# Mutating a minibinder against a Chloroflexota kinase

The target is a phosphatidylinositol 3- and 4-kinase from a Chloroflexota bacterium: MSSRELALPDALDLLEHSDLANPRLVPAGSNYTFLIDVCRDGQVECRAIYKPASGEAPLWDFPDGTLHKREYACYLLSSALGWDFVPPSVVRDGPFGPGAVLLYIDHDPRNHYFTMREQFEAEVKRICLFDVITNQADRKASHFLLGRLDERVWGIDHGLAFHEQMKLRTVVWDFAQEPIPQDLLEQCEALMLDLAAHREPAAIVKDWISPAEYQALQDRIEGVLEHPVFPYPLSRRSVPWPWL

The starting design is a helical minibinder of 93 residues: GLEEVLKRIFSDPHLLKKFIDILDDEFVLVLLYLAEKMGSDKAVKQIKSEHGKDPTEEQRKEYEKIFSDPENAKMLADHLEMLIKVIEKMDAQ

Predicted complex (target, then binder):
């Protein structure tokens, strides 16, 4: 159903204002995640991933009821950076209450980080840096999608982001100690200026994470700008399994 | 291949300790399973002393299923080779 290429304003409008129907549980971790039809005028216009707050499993280190907000905040941040690799996302009411609703990206599940990383090195580096600045706590190989129609690299599954304490846990360590590309640093610097000045659209993120997390995001960006290399794994459990 | 990269890891106690220090708990259990399968007794002893957990019978069956596909073995070998290079960069600092 998302086999049709949608312009971003049309995708956001459909996600926000259409009827959401036929939720089907997707096997994914400990949270309830649904594939859902996005319907307008009696027709399925596209499909979405629906992550209701009510389906979030409690975590000892993340406040209850916040994971869908972190998904949305990552969309906002990706968009504000001009990187646009997080699927179009809204937060709204659905069949099981408020949650994140993200455009479903039609893809071949046999493609993932390990099959794509050489051909799409620039895209993978961008996502790797995004994970550093957002403090991504669970980046797996299957979180890299190759869109079937657009042949773009998409990054998904951002519910475990923004914790104020270091939580970075990822399969992507290829670039450890390599210089961060200058264009990515310039985009991070521009983002930092907007966040510090509370300028929208970037500063909208502050409404979706805690004040401590908003400050920690800025601290991590500043750290990257001061020492502009990709990190290496410094803490236990930095490299996850399963990675497929 | 995977056997060669695993021999390199399991024959070097310093390198193996570095892996145990950065991998999550389940990834360490997969290494333990592979060390047992290869008969790498010193590596088995080191992993057990530093991590302390064994795979369940259900986990062992899942790992056997995963590695019955040679593409998975190849991907793990490539991933471990990348991680060795990362660890070597860390040690050179």
């Amino acid at each position: 159903m998302s086999s049709r290429e949608l312009a971003l304003p049309d995708a956001l409008d459909l996600l926000e204002h259409s009827d959401l129907a036929n939720p089907r549980l997707v096997p994914a971790g400990s949270n309830y995640t649904f594939l859902i039809d996005v319907c307008r005028d009696g027709q399925v216009e596209c499909r979405a991933i629906y992550k209701p707050a009510s389906g979030e499993a409690p975590l000892w280190d993340f406040p209850d009821g916040t994971l869908h907000k972190r998904e949305y905040a990552c969309y906002l941040l990706s968009s504000a950076l001009g990187w646009d690799f997080v699927p179009p996302s809204v937060v709204r009411d659905g069949p099981f209450g408020p949650g994140a609703v993200l455009l479903y990206i039609d893809h071949d599940p046999r493609n993932h980080y390990f099959t794509m990383r050489e051909q799409f090195e620039a895209e993978v580096k961008r996502i790797c840096l995004f994970d550093v600045i957002t403090n991504q706590a669970d980046r797996k190989a299957s979180h890299f999608l190759l869109g079937r129609l657009d042949e773009r690299v998409w990054g998904i599954d951002h519910g475990l982001a923004f914790h104020e304490q270091m939580k970075l846990r990822t399969v992507v360590w290829d670039f450890a100690q390599e210089p961060i590309p200058q264009d990515l640093l310039e985009q991070c610097e521009a983002l930092m200026l907007d966040l510090a000045a509370h300028r929208e659209p970037a500063a909208i993120v502050k409404d979706w994470i805690s004040p401590a997390e908003y400050q920690a995001l800025q601290d991590r960006i500043e750290g990257v700008l001061e020492h502009p290399v990709f990190p290496y794994p410094l803490s236990r459990r930095s490299v996850p399994w399963p990675w497929l | 291949g995977l056997e060669e990269v695993l021999k390199r890891i399991f024959s070097d106690p310093h390198l193996l300790k570095k892996f145990i220090d950065i991998l999550d708990d389940e990834f360490v259990l997969v290494l333990l399973y592979l060390a047992e399968k290869m008969g790498s007794d010193k590596a088995v002893k080191q992993i057990k002393s530093e991590h302390g957990k064994d795979p369940t019978e259900e986990q062992r069956k899942e790992y056997e299923k995963i590695f019955s596909d040679p593409e998975n073995a190849k991907m793990l070998a490539d991933h471990l080779e990348m991680l060795i290079k990362v660890i070597e960069k860390m040690d050179a600092q």

The site is mostly loops. It includes the target's Phe114 and Arg117, a stretch from Arg169 to Glu178, and a tail from Tyr232 to Leu244. Below, residues numbered above 100 belong to the target and all others to the binder. Every structure and every change in binding is computed, not measured. Each mutant is built on, and compared with, the best design so far.

## L23R and D78S

Leu23, in a binder loop, packs against Val239, while Asp78 on helix 6 only grazes Arg117. The mutant underperforms in silico. Arg23 still meets Val239 and Ser78 hydrogen-bonds to Arg117, but Phe27 loses Val239. A charge beside that hydrophobic residue may be costly, as may removing an acid near Arg117.

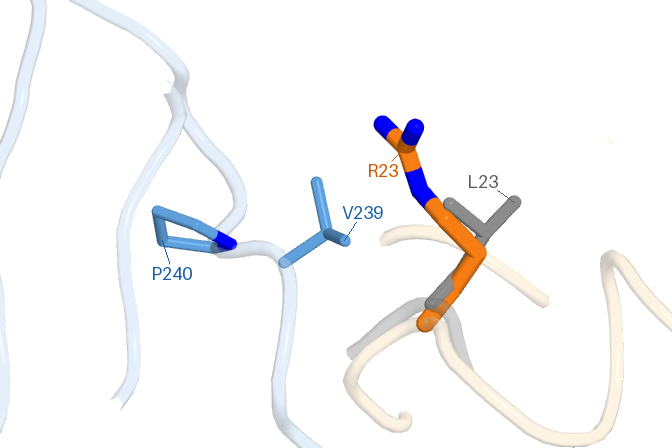
L23R beside target Val239 and Pro240, with the old side chain gray, the new one orange and target residues blue. Here and below, any dashes link polar atoms that lie close in one sampled model; the discussion ignores those that don't recur across predictions.

## H51F and H79L

His51 on helix 4 brushes Arg236, and His79 on helix 6 rests on Phe114 and Val171. Together the mutations are predicted to boost binding, and both are kept. Phe51 packs on Arg236, while Leu79 adds Val239 and Trp243 to the histidine's partners. Leucine plausibly suits this nonpolar pocket, though either mutation could contribute.

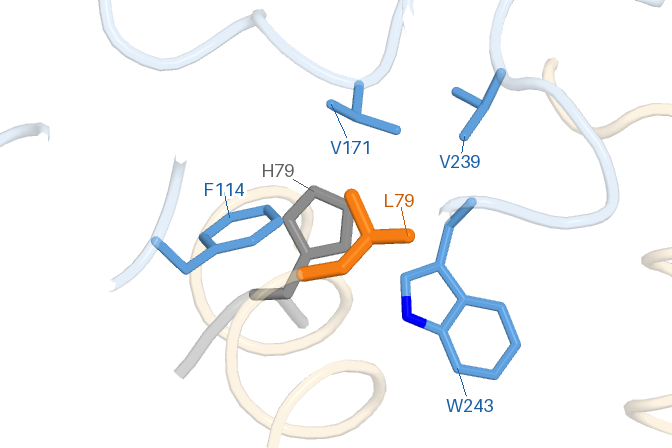
H79L with target Phe114, Val171, Val239 and Trp243.

## S11T and L79Q

Ser11 on helix 1 has no lasting target contact, whereas Leu79 sits in the pocket. This mutant is predicted to bind more weakly. Thr11 also stays clear. Gln79 keeps Phe114 and hydrogen-bonds to the Val171 backbone but loses Val239 and Trp243, suggesting that an amide fits these greasy surroundings poorly.

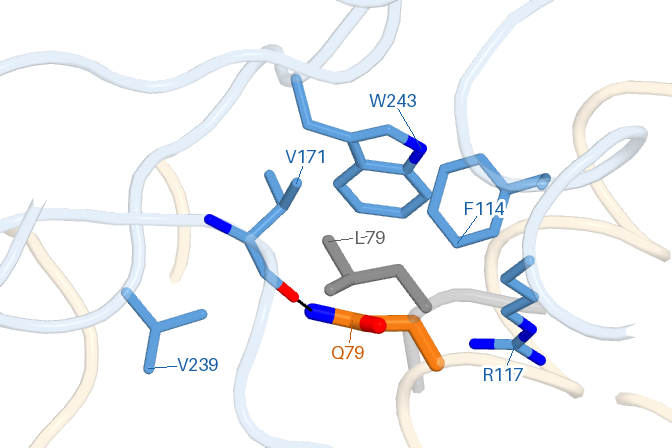
L79Q with target Phe114, Val171, Val239 and Trp243.

## L23I, D78E, L79G and M90L

Leu23 touches Val239, Asp78 now touches Phe114, Leu79 occupies the pocket, and Met90 lies on Tyr232. Predicted binding is about unchanged, so nothing is kept. Ile23 and Leu90 retain their partners, while Glu78 and Gly79 make only glancing contacts. Emptying the pocket costs surprisingly little. New packing of Phe27 on Trp243 and Phe67 on Trp241 may compensate, as may a backbone hydrogen bond from Ile23 to Arg237.

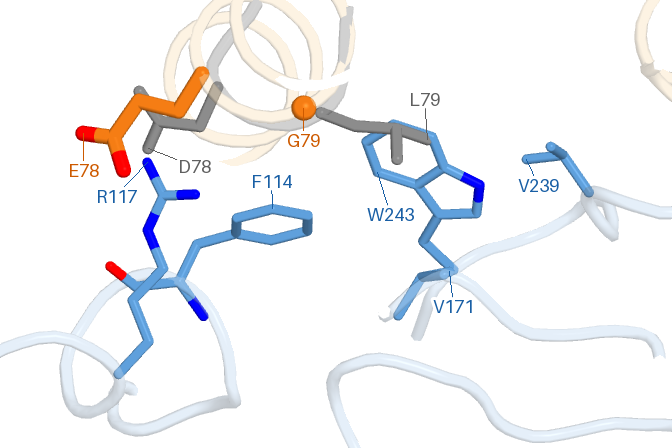
L79G and D78E near target Phe114, Arg117 and Trp243.

## L76I and L79K

Leu76 on helix 6 packs on Trp243, which also borders Leu79. The pair is predicted to diminish binding sharply. Ile76 gains Trp241 and Pro242, but Lys79 keeps only Phe114 and a new hydrogen bond to the Val171 backbone. Leu83 and Val86 both lose Trp173. A charge in the pocket probably unsettles the helix.

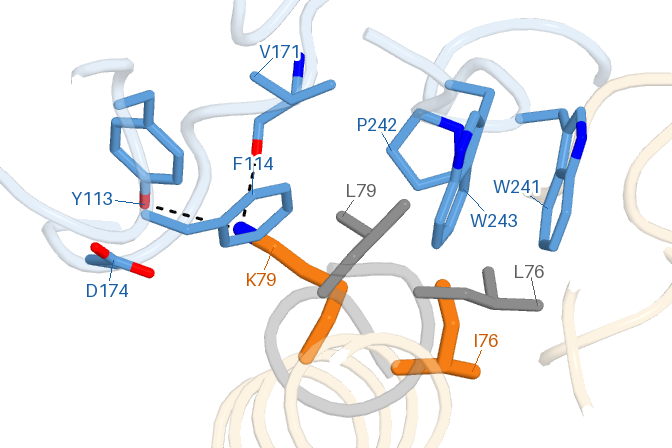
L79K and L76I near target Phe114, Val171, Trp241 and Trp243.

## D25E and I87F

Asp25 on helix 3 forms a salt bridge with Arg236, and Ile87 makes no steady contact. The mutant performs about equally in silico and is set aside. Neither new side chain holds the target, so this salt bridge seems dispensable, perhaps offset by a new hydrogen bond from Glu26 to Trp241.

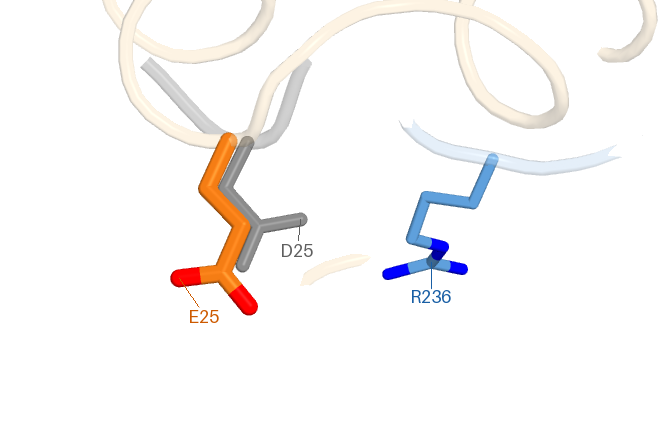
D25E near target Arg236.

## D24N, Y63A, L79D and K89F

The loop residue Asp24 pairs with Arg169, packs on Pro240 and hydrogen-bonds to the backbone of Val239 and Trp241. Tyr63 skims Trp241, Leu79 fills the pocket, and Lys89 bonds to the Ala176 backbone. Predicted binding is far weaker. The complex cannot be modelled with confidence, so new contacts are unknown. Losing the charge at 24 and burying one at 79 are both plausible causes.

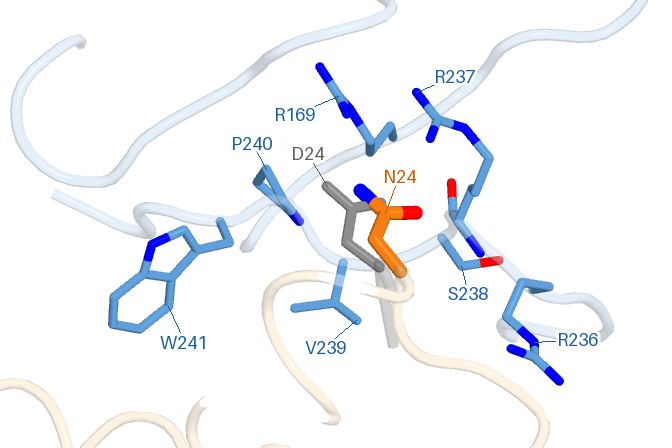
D24N overlaid on the earlier design's pose, near target Arg169, Val239, Pro240 and Trp241.

## M75N and I87G

Met75 on helix 6 spreads across His112, Phe114, Trp243 and Leu244, while Ile87 stays off the target. Predicted binding hardly moves, and neither mutation is kept. Asn75 hydrogen-bonds to His112 and still packs on Trp243, so this position appears to accept a smaller, polar residue. Gly87 makes no contact.

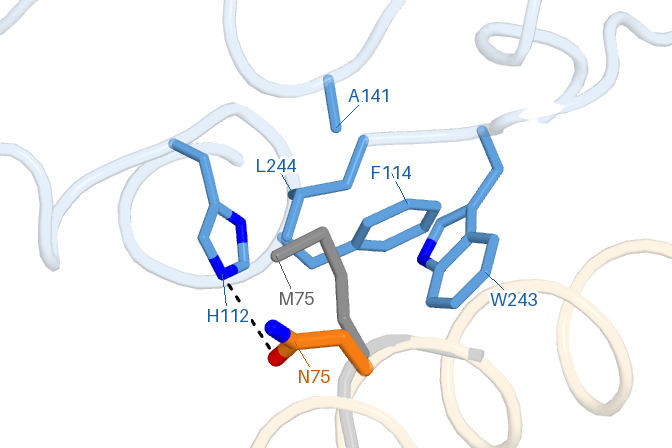
M75N with target His112, Phe114, Trp243 and Leu244.

## L76M and M82T

Leu76 contacts Trp243, and Met82, further along helix 6, contacts Phe114, Trp173 and Asp174. The mutant outperforms in silico and becomes the best design so far. Met76 spans Trp241 and Trp243, and Ile66, Phe67 and Asn72 also pack against this pair. Thr82 hydrogen-bonds to Arg117 and Asp174. Fuller cover of the tryptophans, the new bonds, or both may explain the gain.

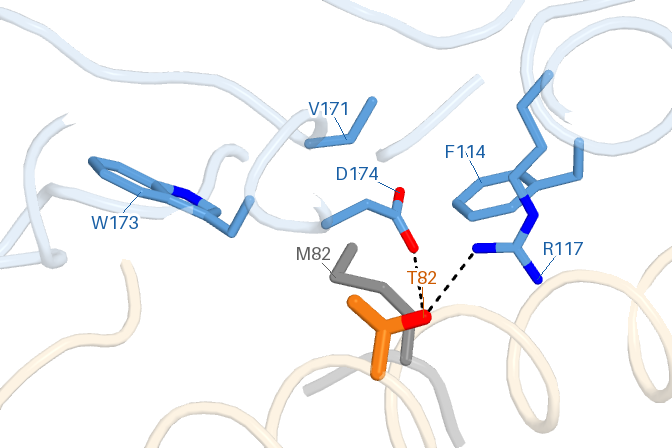
M82T with target Phe114, Arg117, Trp173 and Asp174.

## E26D and L79V

Glu26 on helix 3 lies against Trp241, and Leu79 has its usual pocket partners. Shortening both is predicted to diminish binding greatly. Asp26 stays on Trp241, but Val79 no longer reaches Val171 or Val239, and Asp24 and Tyr63 lose contacts with Trp241. Size alone cannot explain this, since glycine was tolerated at 79 in another combination. Valine's branching may fit badly, or Asp26 may disturb the neighboring loop.

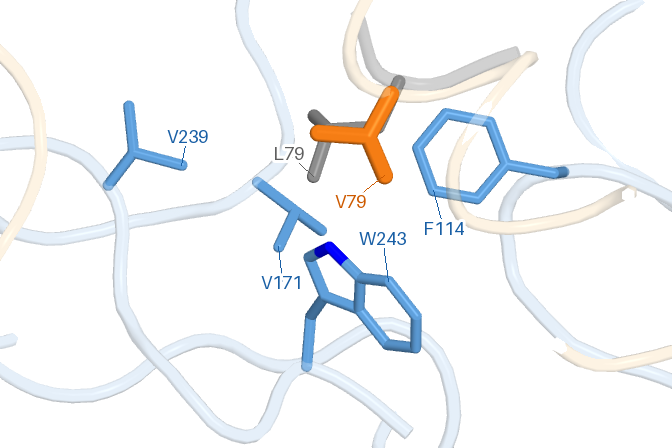
L79V with target Phe114, Val171, Val239 and Trp243.

## D24N, I66V, D78N and T82S

Asp24 pairs with Arg169, Ile66 on helix 5 packs on Trp243, Asp78 touches Phe114, and Thr82 bonds to Arg117 and Asp174. This mutant underperforms badly in silico. Asn78 and Ser82 preserve much of what their predecessors did, but Val66 leaves Trp243. Asn24 loses both the salt bridge and the bond to the Trp241 backbone, making it a leading suspect.

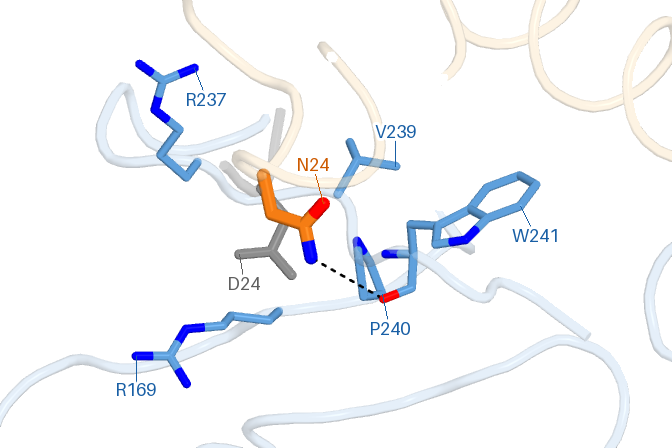
D24N with target Arg169, Val239, Pro240 and Trp241.

## A73Q, M75T, D78E and T82I

All four sit on helix 6. Ala73 makes no steady contact, Met75 touches His112, Trp243 and Leu244, Asp78 touches Phe114, and Thr82 bonds to Arg117 and Asp174. The mutant is predicted to bind more tightly, and all four are carried forward. Gln73 stays clear, Thr75 hydrogen-bonds to Trp243, and the longer Glu78 forms a salt bridge with Arg117. Ile82 trades hydrogen bonds for packing on the same partners. The new polar contacts may help, but no mutation is tested alone.

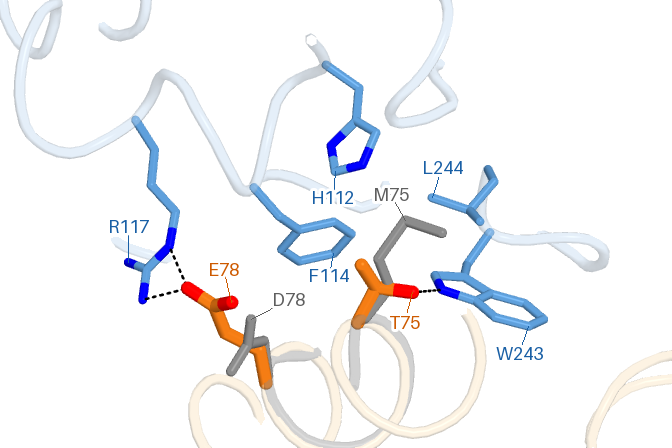
M75T and D78E with target Phe114, Arg117, Trp243 and Leu244.

## D24S, M76L, L79F and I82T

Asp24 holds Arg169, Met76 spans both tail tryptophans, Leu79 sits in the pocket, and Ile82 rests on Arg117 and Asp174. A large drop in binding is predicted. Ser24 bonds to the target backbone but loses Arg169, and Leu76 loses Trp241. Phe79 fills the pocket, and Thr82 bonds to Arg117. Since Leu76 and Thr82 each served in earlier leading designs, suspicion falls mainly on positions 24 and 79.

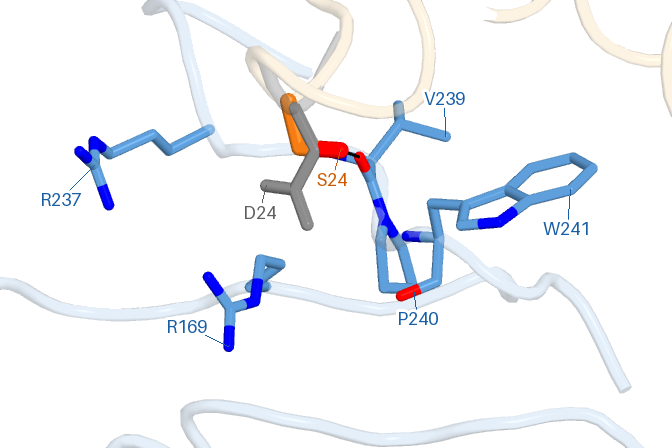
D24S with target Arg169, Val239, Pro240 and Trp241.

## D21F and L79F

Asp21 on helix 2 makes a backbone hydrogen bond with Arg236, and Leu79 touches Phe114, Val171 and Trp243. Predicted binding stays level, so neither mutation is kept. Phe21 packs on Ser235 and Arg236, while Phe79 adds Val239. The pocket apparently accepts an aromatic ring, which points toward D24S as the previous mutant's main problem.

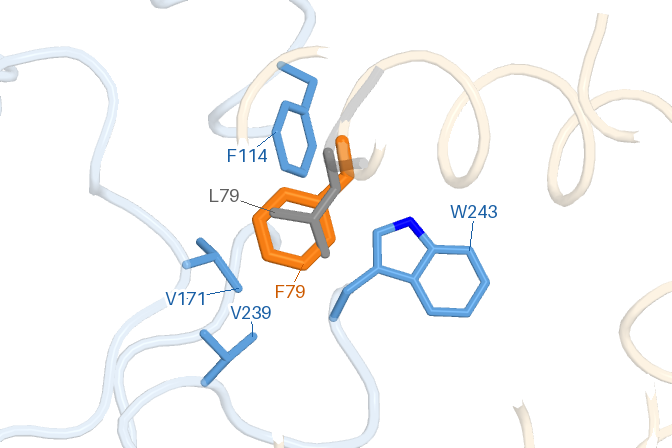
L79F with target Phe114, Val171, Val239 and Trp243.

## F51E and E78R

Phe51 now only brushes Arg236, while Glu78 pairs with Arg117. In silico the mutant ties with the best design so far, which stays. Glu51 forms a salt bridge with Arg236. Arg78 lies near the like-charged Arg117 but pairs with Glu118, so new salt bridges may balance the lost one.

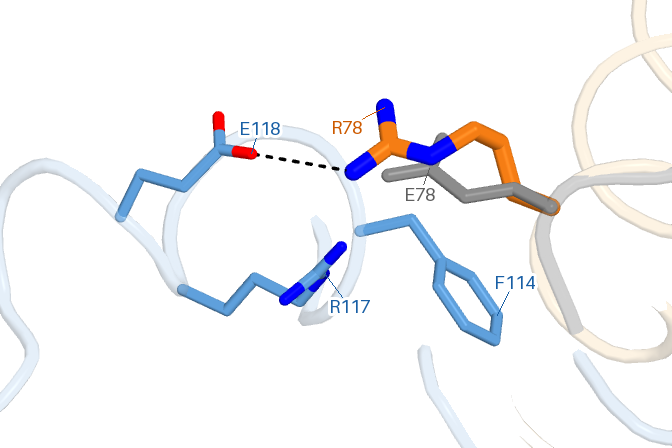
E78R with target Phe114, Arg117 and Glu118.

## F10V, T75I, E78S and M90E

Phe10 is off the interface, Thr75 bonds to Trp243, Glu78 pairs with Arg117, and Met90 lies on Tyr232. The combination is predicted to diminish binding. Val10 stays clear, and Glu90 keeps Tyr232 while bonding to Gln177. Ile75 packs without a hydrogen bond, Ser78 loses Arg117, and Leu79 slips off Val171. These losses along helix 6 probably outweigh the gains.

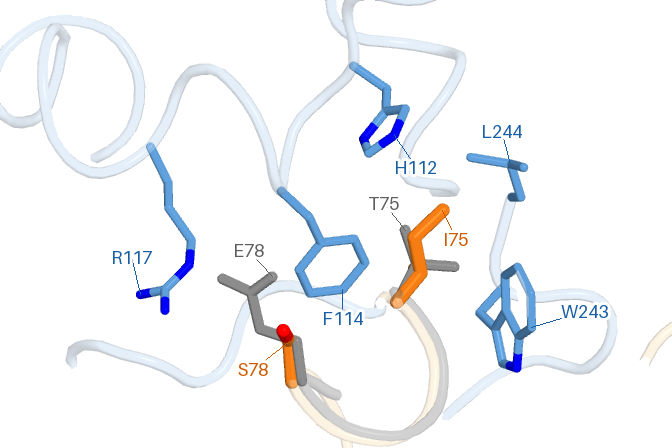
T75I and E78S with target His112, Phe114, Arg117 and Trp243.

## F51V and K89T

Phe51 skims Arg236, and Lys89 bonds to the Ala176 backbone and packs on Tyr232. No clear change in binding is predicted, and the mutant is not adopted. Val51 loses contact and Thr89 keeps only Tyr232. The lost interactions seem minor, although a new salt bridge from Asp24 to Arg237 may mask some cost.

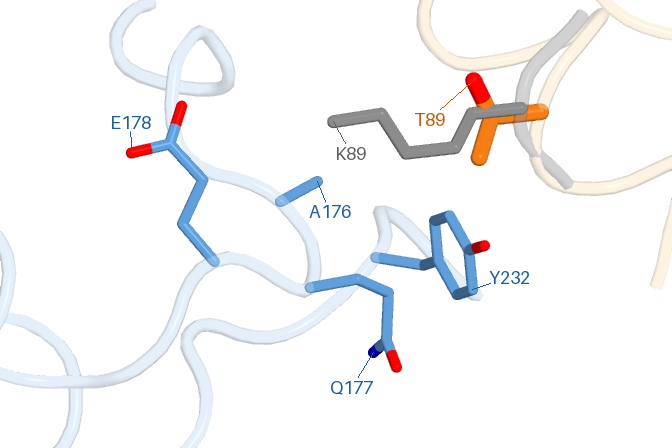
K89T with target Ala176, Gln177, Glu178 and Tyr232.

## What this target wants

The best design overall carries H51F, A73Q, M75T, L76M, D78E, H79L and M82I: GLEEVLKRIFSDPHLLKKFIDILDDEFVLVLLYLAEKMGSDKAVKQIKSEFGKDPTEEQRKEYEKIFSDPENQKTMAELLEILIKVIEKMDAQ

It is predicted to bind far more tightly than the start, with a confidently modelled interface.

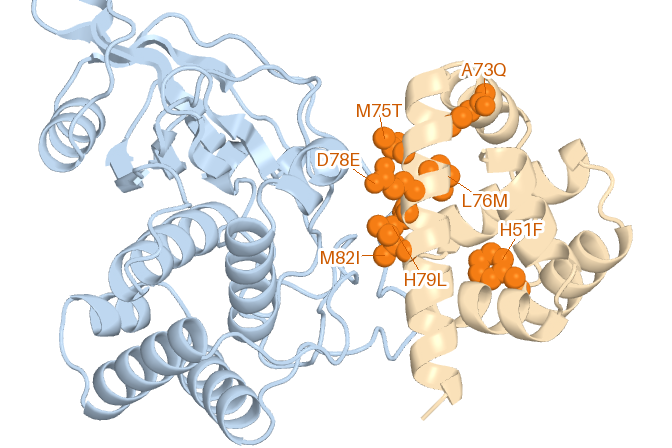
The final complex, with the target pale blue, the binder pale orange and side chains that differ from the start as orange spheres.

The predictions favor aspartate at binder position 24, paired with Arg169, while the backbone of residues 21 to 24 hydrogen-bonds along the target's tail. Every mutant lacking Asp24 fares much worse, though each carries other mutations.

They also favor hydrophobic cover. Leucine or phenylalanine suits position 79, against Phe114, Val171 and Trp243. Phe27, Ile66, Phe67 and Met76 surround the tail tryptophans, while Leu83 and Val86 lie on Trp173, although several of these positions are never varied.

At the rim, the predictions favor threonine or asparagine at 75, isoleucine or threonine at 82, and a long charged residue at 78, with glutamate in the best design. Positions 51, 87 and 89 appear permissive.

They disfavor a neutral residue at 24, serine at 78, and glutamine, valine or a charge at 79. These preferences are inferred from combined mutations, and glycine's tolerance at 79 shows how much context can matter.